User: The target is glycerol dehydrogenase from Pseudomonas.

Target sequence: MTITKGIASPAKFLVQADALADLALHGKAFGANAYLICDQFIVGRVHEKAMPGFKTEQRAELAVFGGQCSDSEINRHVEAARGADYVVGIGGGKTLDTAKAAAHFLEKPVLILPTLASTDAPCTAISVIYNDDDTFNRYLFLSKNPDVVLADTRILAEQPRGFLLRV

Starting minibinder: PQVFEFEGLTQPELQIFSRYFFEVVQKIRERYGDDIDDEEFEKAIEEFLERFFDRFESLRERR

A model of the two together, with the target as the first chain:
Amino acid sequence: MTITKGIASPAKFLVQADALADLALHGKAFGANAYLICDQFIVGRVHEKAMPGFKTEQRAELAVFGGQCSDSEINRHVEAARGADYVVGIGGGKTLDTAKAAAHFLEKPVLILPTLASTDAPCTAISVIYNDDDTFNRYLFLSKNPDVVLADTRILAEQPRGFLLRV
Amino acid sequence: PQVFEFEGLTQPELQIFSRYFFEVVQKIRERYGDDIDDEEFEKAIEEFLERFFDRFESLRERR
């Protein structure tokens, strides 16, 4: 089979202040049912800001990232997201890699909302898989980059500034 | 005008734009440290994007 369709779904990059609040709007083209994987530190904000935007014709399930981008974590999300039309990752690199991997195995679109300025993970067609003991396992090569990268400038502005400056 | 949207990106274009965008975000944070408030930070990003968008679209038309 030829790779004539390898670029049939062009990517989109959006920058918006408080884009998290409009997540349902940005994901609507992919279908009615979203499965969200978010970092623990932001789960309250996702619940307050993003979840209300999923109106009667849209649904969202919010899951919390378990802490490691491992096969067991990815499989948990794959099983939970079988009924979803698309996957959303909200967080740092490991959370985003988990969302990309889950969407890859589900053969569904993925929308990425990075919370850290120091990551390229949203734009790569690679997820780094770790063992549960935090050791490196393998690179998972994906068929394409994420379908949408959504940069929320308010979230990026609110990051711990001292942490970024010291990393 | 609160949404900057870059559609129809090829995979290499997405990678390049994402790298530049996050590099700019980091430079703004390094320049101001803890002194910049959230609104000034957002405005600085928006001003960059207005100039970058025009330049980026010009480069895509040449290729």
């Amino acid at each position: 089979m030829t790779i004539t369709k390898g670029i049939a779904s062009p990517a989109k990059f959006l920058v918006q202040a408080d884009a998290l609040a409009d997540l349902a709007l940005h994901g609507k083209a992919f279908g009615a049912n979203a499965y969200l994987i978010c970092d623990q530190f932001i789960v309250g904000r996702v619940h307050e800001k993003a979840m209300p935007g999923f109106k009667t014709e849209q649904r969202a399930e919010l899951a919390v990232f378990g802490g490691q981008c491992s096969d067991s974590e990815i499989n948990r999300h794959v099983e939970a997201a079988r009924g979803a039309d698309y996957v959303v990752g909200i967080g740092g690199g490991k959370t985003l890699d988990t969302a990309k991997a889950a969407a890859h195995f589900l053969e569904k679109p993925v929308l990425i909302l990075p919370t850290l300025a120091s990551t390229d993970a949203p734009c790569t067609a690679i997820s780094v898989i770790y063992n549960d003991d935090d050791t490196f396992n393998r690179y998972l090569f994906l068929s394409k980059n994420p379908d949408v990268v959504l940069a929320d400038t308010r979230i990026l502005a609110e990051q711990p500034r001292g942490f970024l400056l010291r990393v | 005008p609160q949404v900057f949207e870059f559609e129809g990106l090829t995979q290499p274009e997405l990678q390049i734009f994402s790298r530049y965008f996050f590099e700019v975000v980091q430079k703004i944070r390094e320049r101001y440290g803890d002194d910049i408030d959230d609104e000034e930070f957002e405005k600085a990003i928006e001003e960059f994007l207005e100039r970058f968008f025009d330049r980026f679209e010009s480069l895509r038309e040449r290729r």

All structures and binding outcomes here are computed from models of the two proteins together, not measured.

What does S18->V do in the binder's first helix?

Reply: It is predicted to improve binding. Serine lies against target F13 and C123; valine keeps both and also reaches V149. A nonpolar side chain probably suits this hydrophobic patch better than a hydroxyl, even though binder L14 and F22 lose touch with target F13. This becomes the working design.

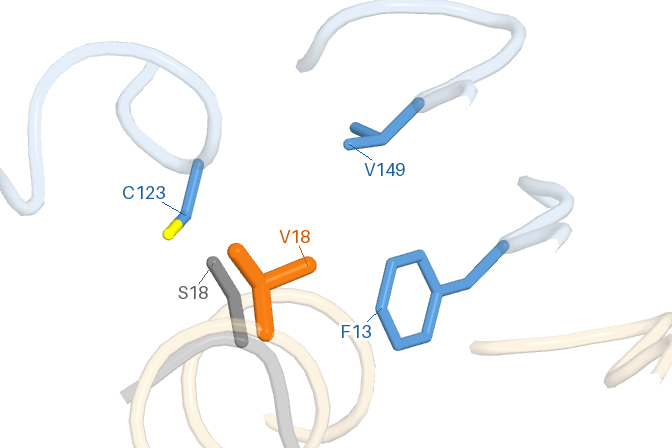
S18->V beside target F13, C123 and V149, with the old side chain gray, the new one orange and target residues blue. Throughout, dashed lines are the polar contacts of just the one model drawn; the text follows the consensus of the predictions, so the two can differ.

User: What about F22->M + E42->V, one in each helix?

Reply: Computed binding goes up, and both are carried forward. Methionine meets target P114 and A117 as phenylalanine did, perhaps fitting more easily because it is flexible. Valine stays against target T153 but gives up glutamate's salt bridge to R154. Elsewhere, binder R19 reaches target C123. Neither substitution can be credited alone.

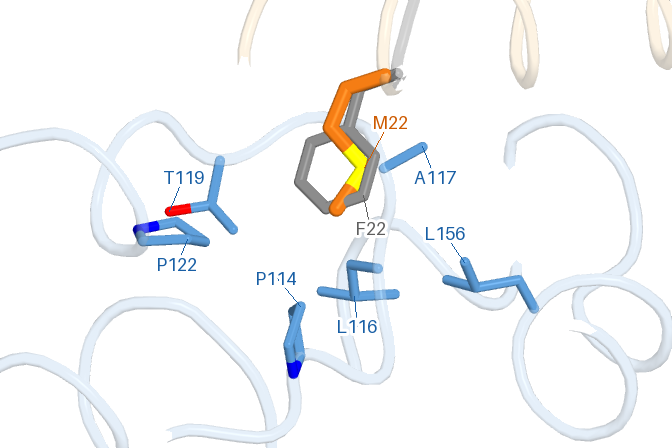
F22->M among target P114, A117, P122 and L156.

User: How does F17->M + F41->Y fare?

Reply: Predicted binding is about the same. In the first helix, methionine only grazes target F13, where phenylalanine rested against it. In the second, tyrosine preserves the contact with target A157, and its hydroxyl finds no partner on the target. Neither is kept.

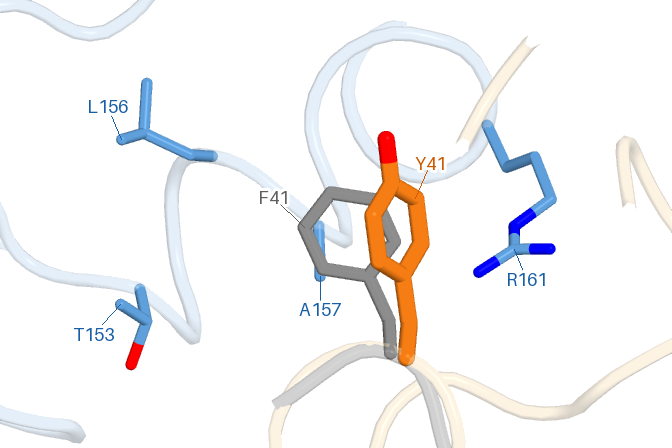
F41->Y near target T153, L156, A157 and R161.

User: And Q2->E + V3->I + L14->I?

Reply: The modelled interface holds level, so the working design stands. In the binder's opening loop, position 2 remains peripheral, while I3 adds target L14 to its contact with Q16. In the first helix, binder I14 retains target A11 and N145 but loses V149. The gains and losses may offset each other.

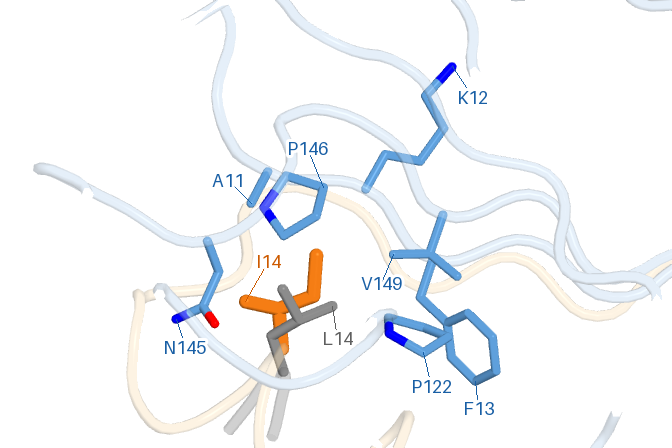
Binder L14->I near target A11, N145 and V149.

User: What happens with R29->W in the first helix?

Reply: Computed binding hardly moves. Arginine hydrogen-bonds to the backbone of target A157 and Q159. Tryptophan loses those bonds and leans against A157 and R161, while binder D38 gains a salt bridge to target R161. The new contacts may compensate for the old, and R29 stays.

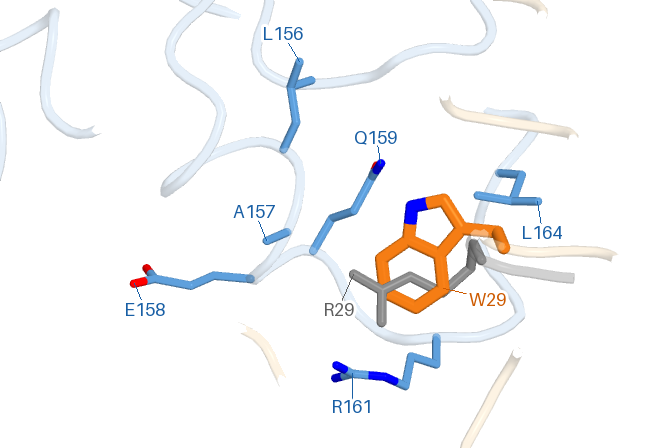
R29->W beside target A157, Q159 and R161.

User: What does the candidate with Q11->W + Q26->E show?

Reply: It is a poorer predicted binder and is dropped. Q11, early in the first helix, hydrogen-bonds with both the side chain and backbone of target N145. Tryptophan touches target A8 and N145 but loses that network and the K144 contact. Glutamate at 26 still meets target A117, now bringing a charge. The lost bonds are a plausible cause, though either substitution could contribute.

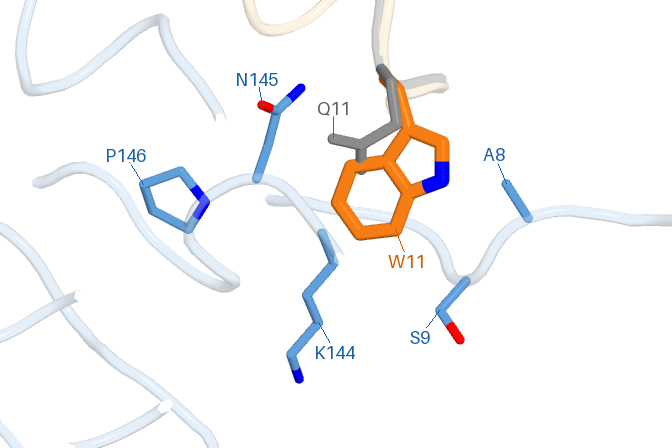
Q11->W beside target A8, K144 and N145.

User: How about D38->V + F41->L in the second helix?

Reply: Predicted binding is essentially unchanged, and the pair is not adopted. Valine removes a negative charge near target E158 and rests against that residue, while leucine keeps phenylalanine's contact with target A157. Binder R29, however, loses its hydrogen bond to the A157 backbone, which might cancel any relief from repulsion.

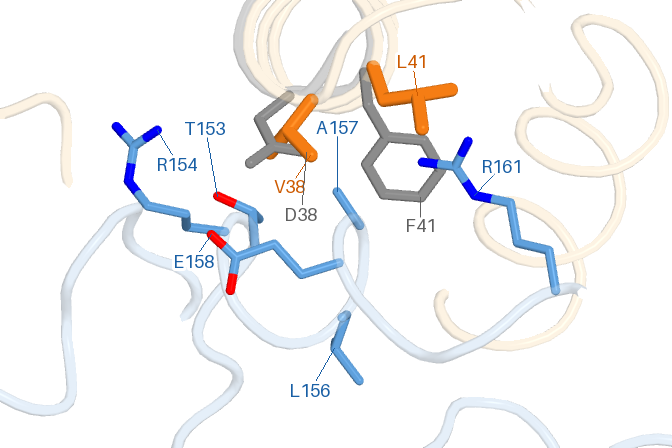
D38->V + F41->L near target R154, A157 and E158.

User: And E7->P + D38->V?

Reply: The modelled interface improves, and both join the working design. In the binder's strand, glutamate lay against target K12, whereas proline only skims A11 and K12. Valine again removes the like charge beside target E158, and binder M22 reaches target L156. Proline may stiffen the backbone and valine may ease repulsion, but D38->V brought no gain alongside F41->L, so its share is uncertain.

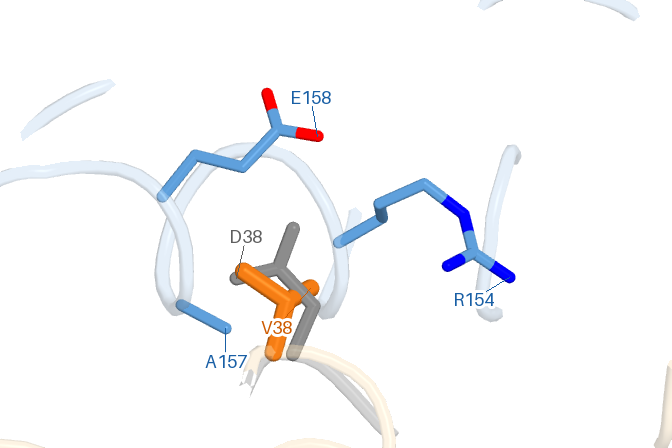
D38->V beside target R154, A157 and E158.

User: What comes of Q2->Y + V38->Q + F41->M?

Reply: Computed binding goes down, so none is retained. Tyrosine stays at the margin, as glutamine did. Q38 touches target R154 and hydrogen-bonds to E158, and M41 keeps target A157. Binder I45 loses its contact with target T153, which may matter, but the contacts do not clearly explain the decline.

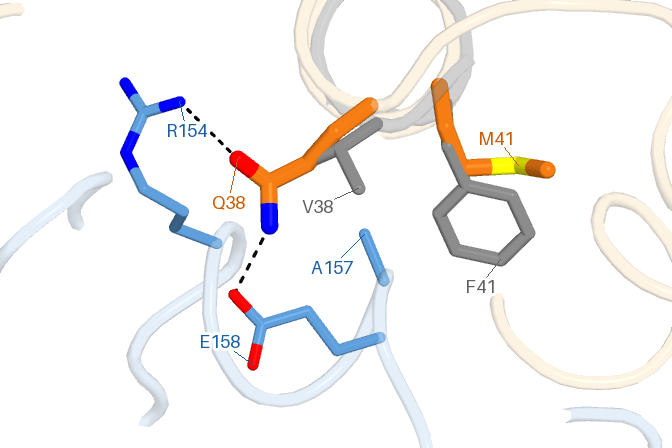
V38->Q + F41->M near target R154, A157 and E158.

User: What is the effect of Q15->Y + D34->W?

Reply: This is a comparable predicted binder. Tyrosine meets target C123 just as glutamine did. In the loop between the binder's helices, tryptophan exchanges aspartate's contact with target P160 for Q159, R161 and L164, and binder D35 forms a salt bridge with R161. The broader contact brings no evident benefit, and the working design stays.

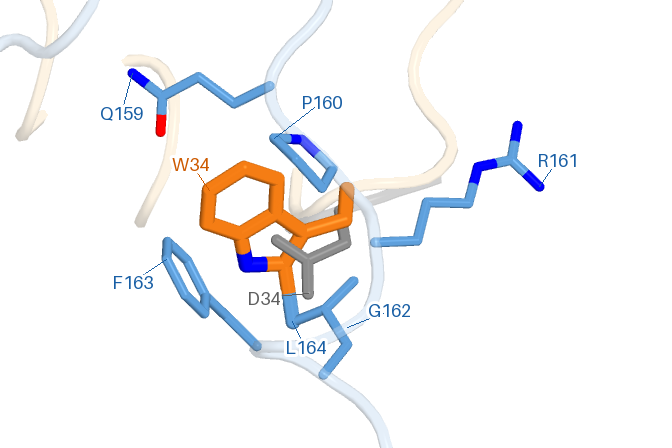
D34->W beside target Q159, P160, R161 and L164.

User: How does Y20->R + R29->K + A44->L + I45->M compare?

Reply: The set is predicted to strengthen binding and is carried forward. Lysine keeps arginine's hydrogen bonds to the backbone of target A157 and Q159 and adds L156; its compact charged tip may suit this cluster of carbonyls. M45 touches target T153 as isoleucine did. Binder positions 20 and 44 have no consistent target contact before or after. K29 offers the most visible explanation, but its effect is not isolated.

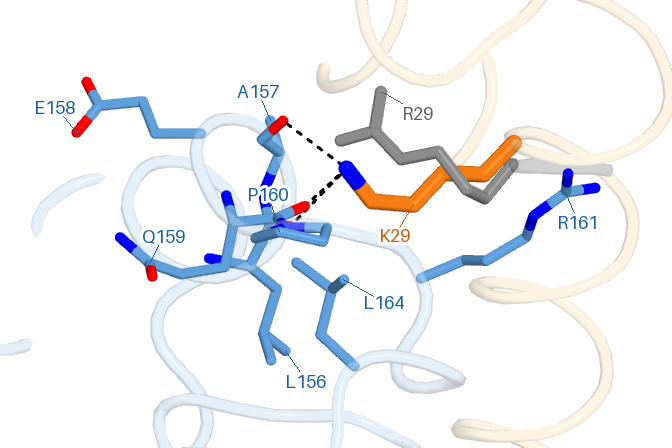
R29->K among target L156, A157, Q159 and R161.

User: What about Q26->R + L49->A + F52->L?

Reply: This candidate is a better predicted binder and becomes the working design. Glutamine touched target A117 and hydrogen-bonded to the R161 backbone; arginine bonds to the A117 backbone instead and also reaches S118. In the second helix, the smaller A49 still meets target V15, while position 52 remains off the interface. Arginine's fit against the target loop may help, though the other substitutions could alter how the helices settle.

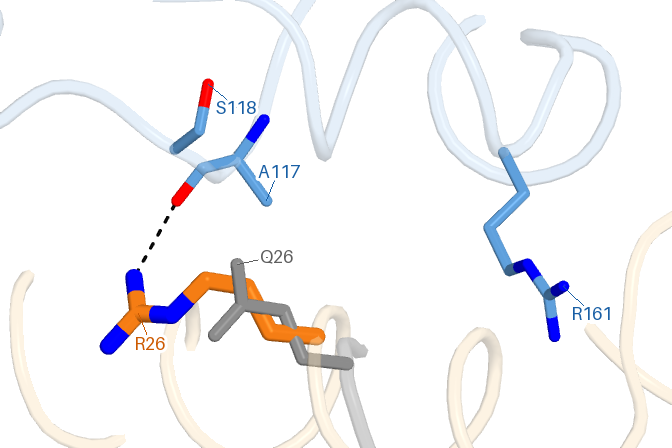
Q26->R near target A117, S118 and R161.

User: And Q15->I + F17->T + E61->A?

Reply: Computed binding stays about level, and none is kept. Isoleucine remains against target C123 but loses glutamine's hydrogen bond to its backbone. Threonine still touches target F13, and position 61 makes no lasting contact either way. Binder Q11 also loses hydrogen bonds to target N145, which suggests that those bonds alone do not explain the result for Q11->W + Q26->E.

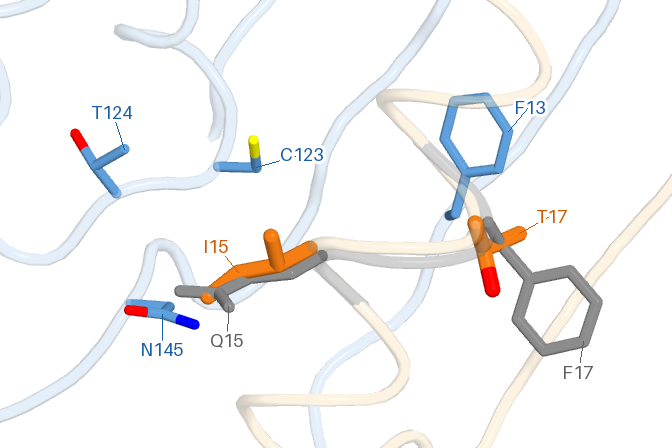
Q15->I + F17->T near target F13, C123 and N145.

User: What does Q2->P + F4->Y do?

Reply: It makes little difference to predicted binding. Proline brushes target V15 and Q16, much as glutamine did. Binder position 4 pairs with target V15 through a backbone hydrogen bond, which either aromatic residue can supply. The working design is unchanged.

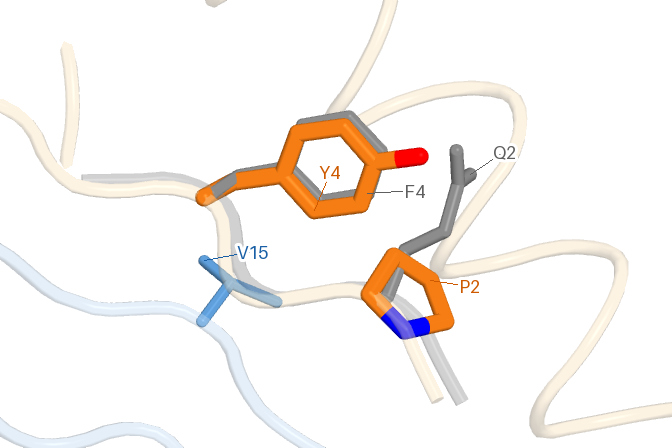
Q2->P + F4->Y beside target V15.

User: What about G8->N in the strand?

Reply: The modelled interface is neither better nor worse. Asparagine makes the same backbone hydrogen bond with target A11 as glycine, so a side chain seems tolerated here without adding anything. G8 remains.

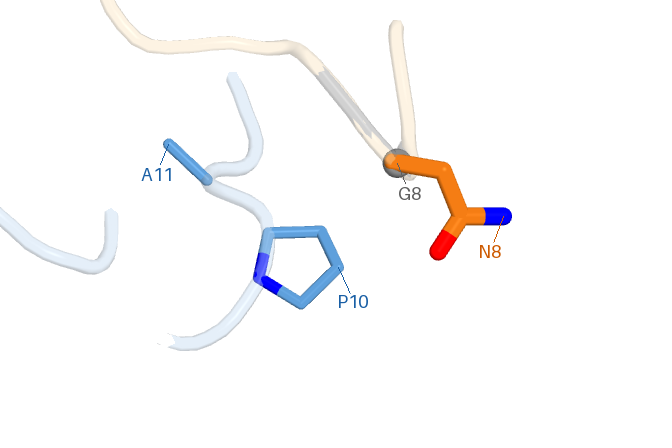
G8->N beside target P10 and A11.

User: And F4->Y by itself?

Reply: Computed binding is again about the same, and F4 stays. The backbone bond to target V15 persists, and the hydroxyl adds no contact. This also suggests that Q2->P was neutral in the earlier pair.

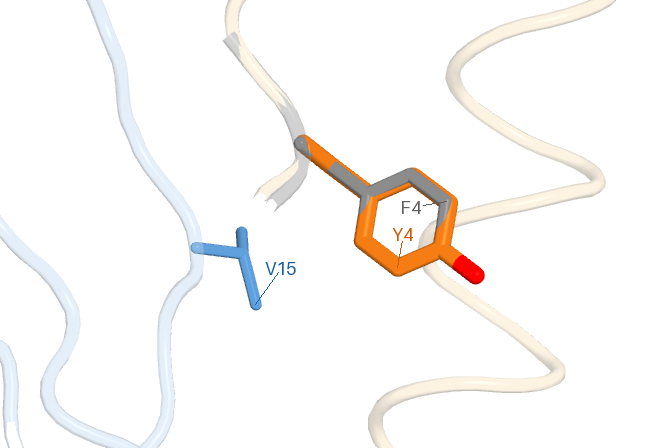
F4->Y beside target V15.

User: How does E5->M + P7->L + L9->M + F21->W fare?

Reply: It is predicted to weaken binding severely and is discarded. Along the strand, M5 loses glutamate's salt bridge to target K12, although L7 now touches K12 and M9 lies against target A11 and F13. In the first helix, tryptophan keeps phenylalanine's contacts with target F13, V15 and A151 and extends to T153 and L156. Meanwhile binder L14 loses target V149, and binder Q15 loses target C123. The larger ring may displace the helix, and the missing salt bridge may add to the cost, but the causes cannot be separated.

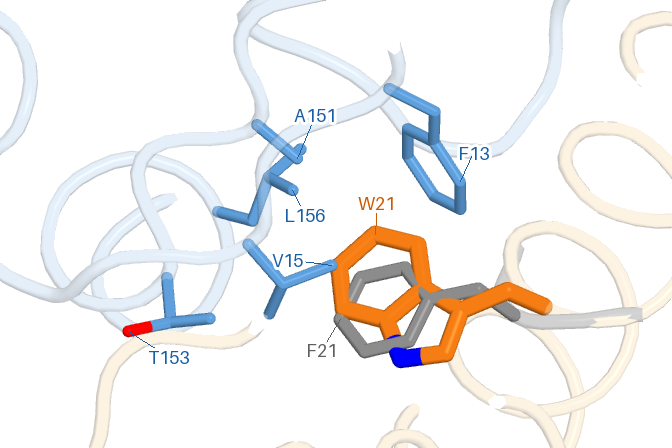
F21->W among target F13, V15, A151, T153 and L156.

User: Which design is best overall, and what does this target want from a binder?

Reply: The best carries E7->P + S18->V + Y20->R + F22->M + Q26->R + R29->K + D38->V + E42->V + A44->L + I45->M + L49->A + F52->L. It is a far better predicted binder than the start, with a confidently modelled interface.

Final sequence: PQVFEFPGLTQPELQIFVRRFMEVVRKIKERYGDDIDVEEFVKLMEEFAERLFDRFESLRERR

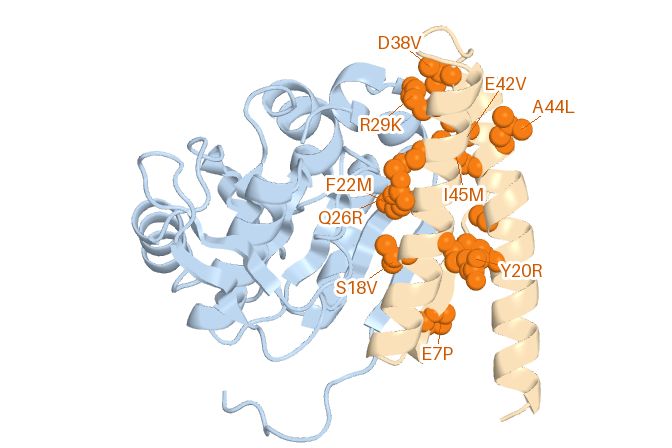
The whole final complex, with the target pale blue, the binder pale orange and side chains that differ from the start as orange spheres.

The predictions favor a binder strand whose positions 4, 6, 8 and 9 pair with the backbone of target V15, F13 and A11, with E5 opposite target K12. On the first helix they favor nonpolar side chains of moderate size, V18, F21 and M22, over the target surface formed by F13, V15, P114, A117 and V149. Polar residues flank this core: Q11 bonds to target N145, while positively charged R26 and K29 reach the target backbone at A117 and Q159. On the second helix, uncharged V38, V42 and M45 suit the target stretch from T153 to E158. Only V18 is shown to help on its own; the other gains come in groups.

The predictions argue against the combinations that put tryptophan at 11 with an acid at 26, or tryptophan at 21 with a more hydrophobic strand lacking E5. They also disfavor the set placing glutamine at 38 with Y2 and M41. Extra aromatic bulk at binder positions 15, 29 or 34 brings no predicted gain, even where it touches more of the target.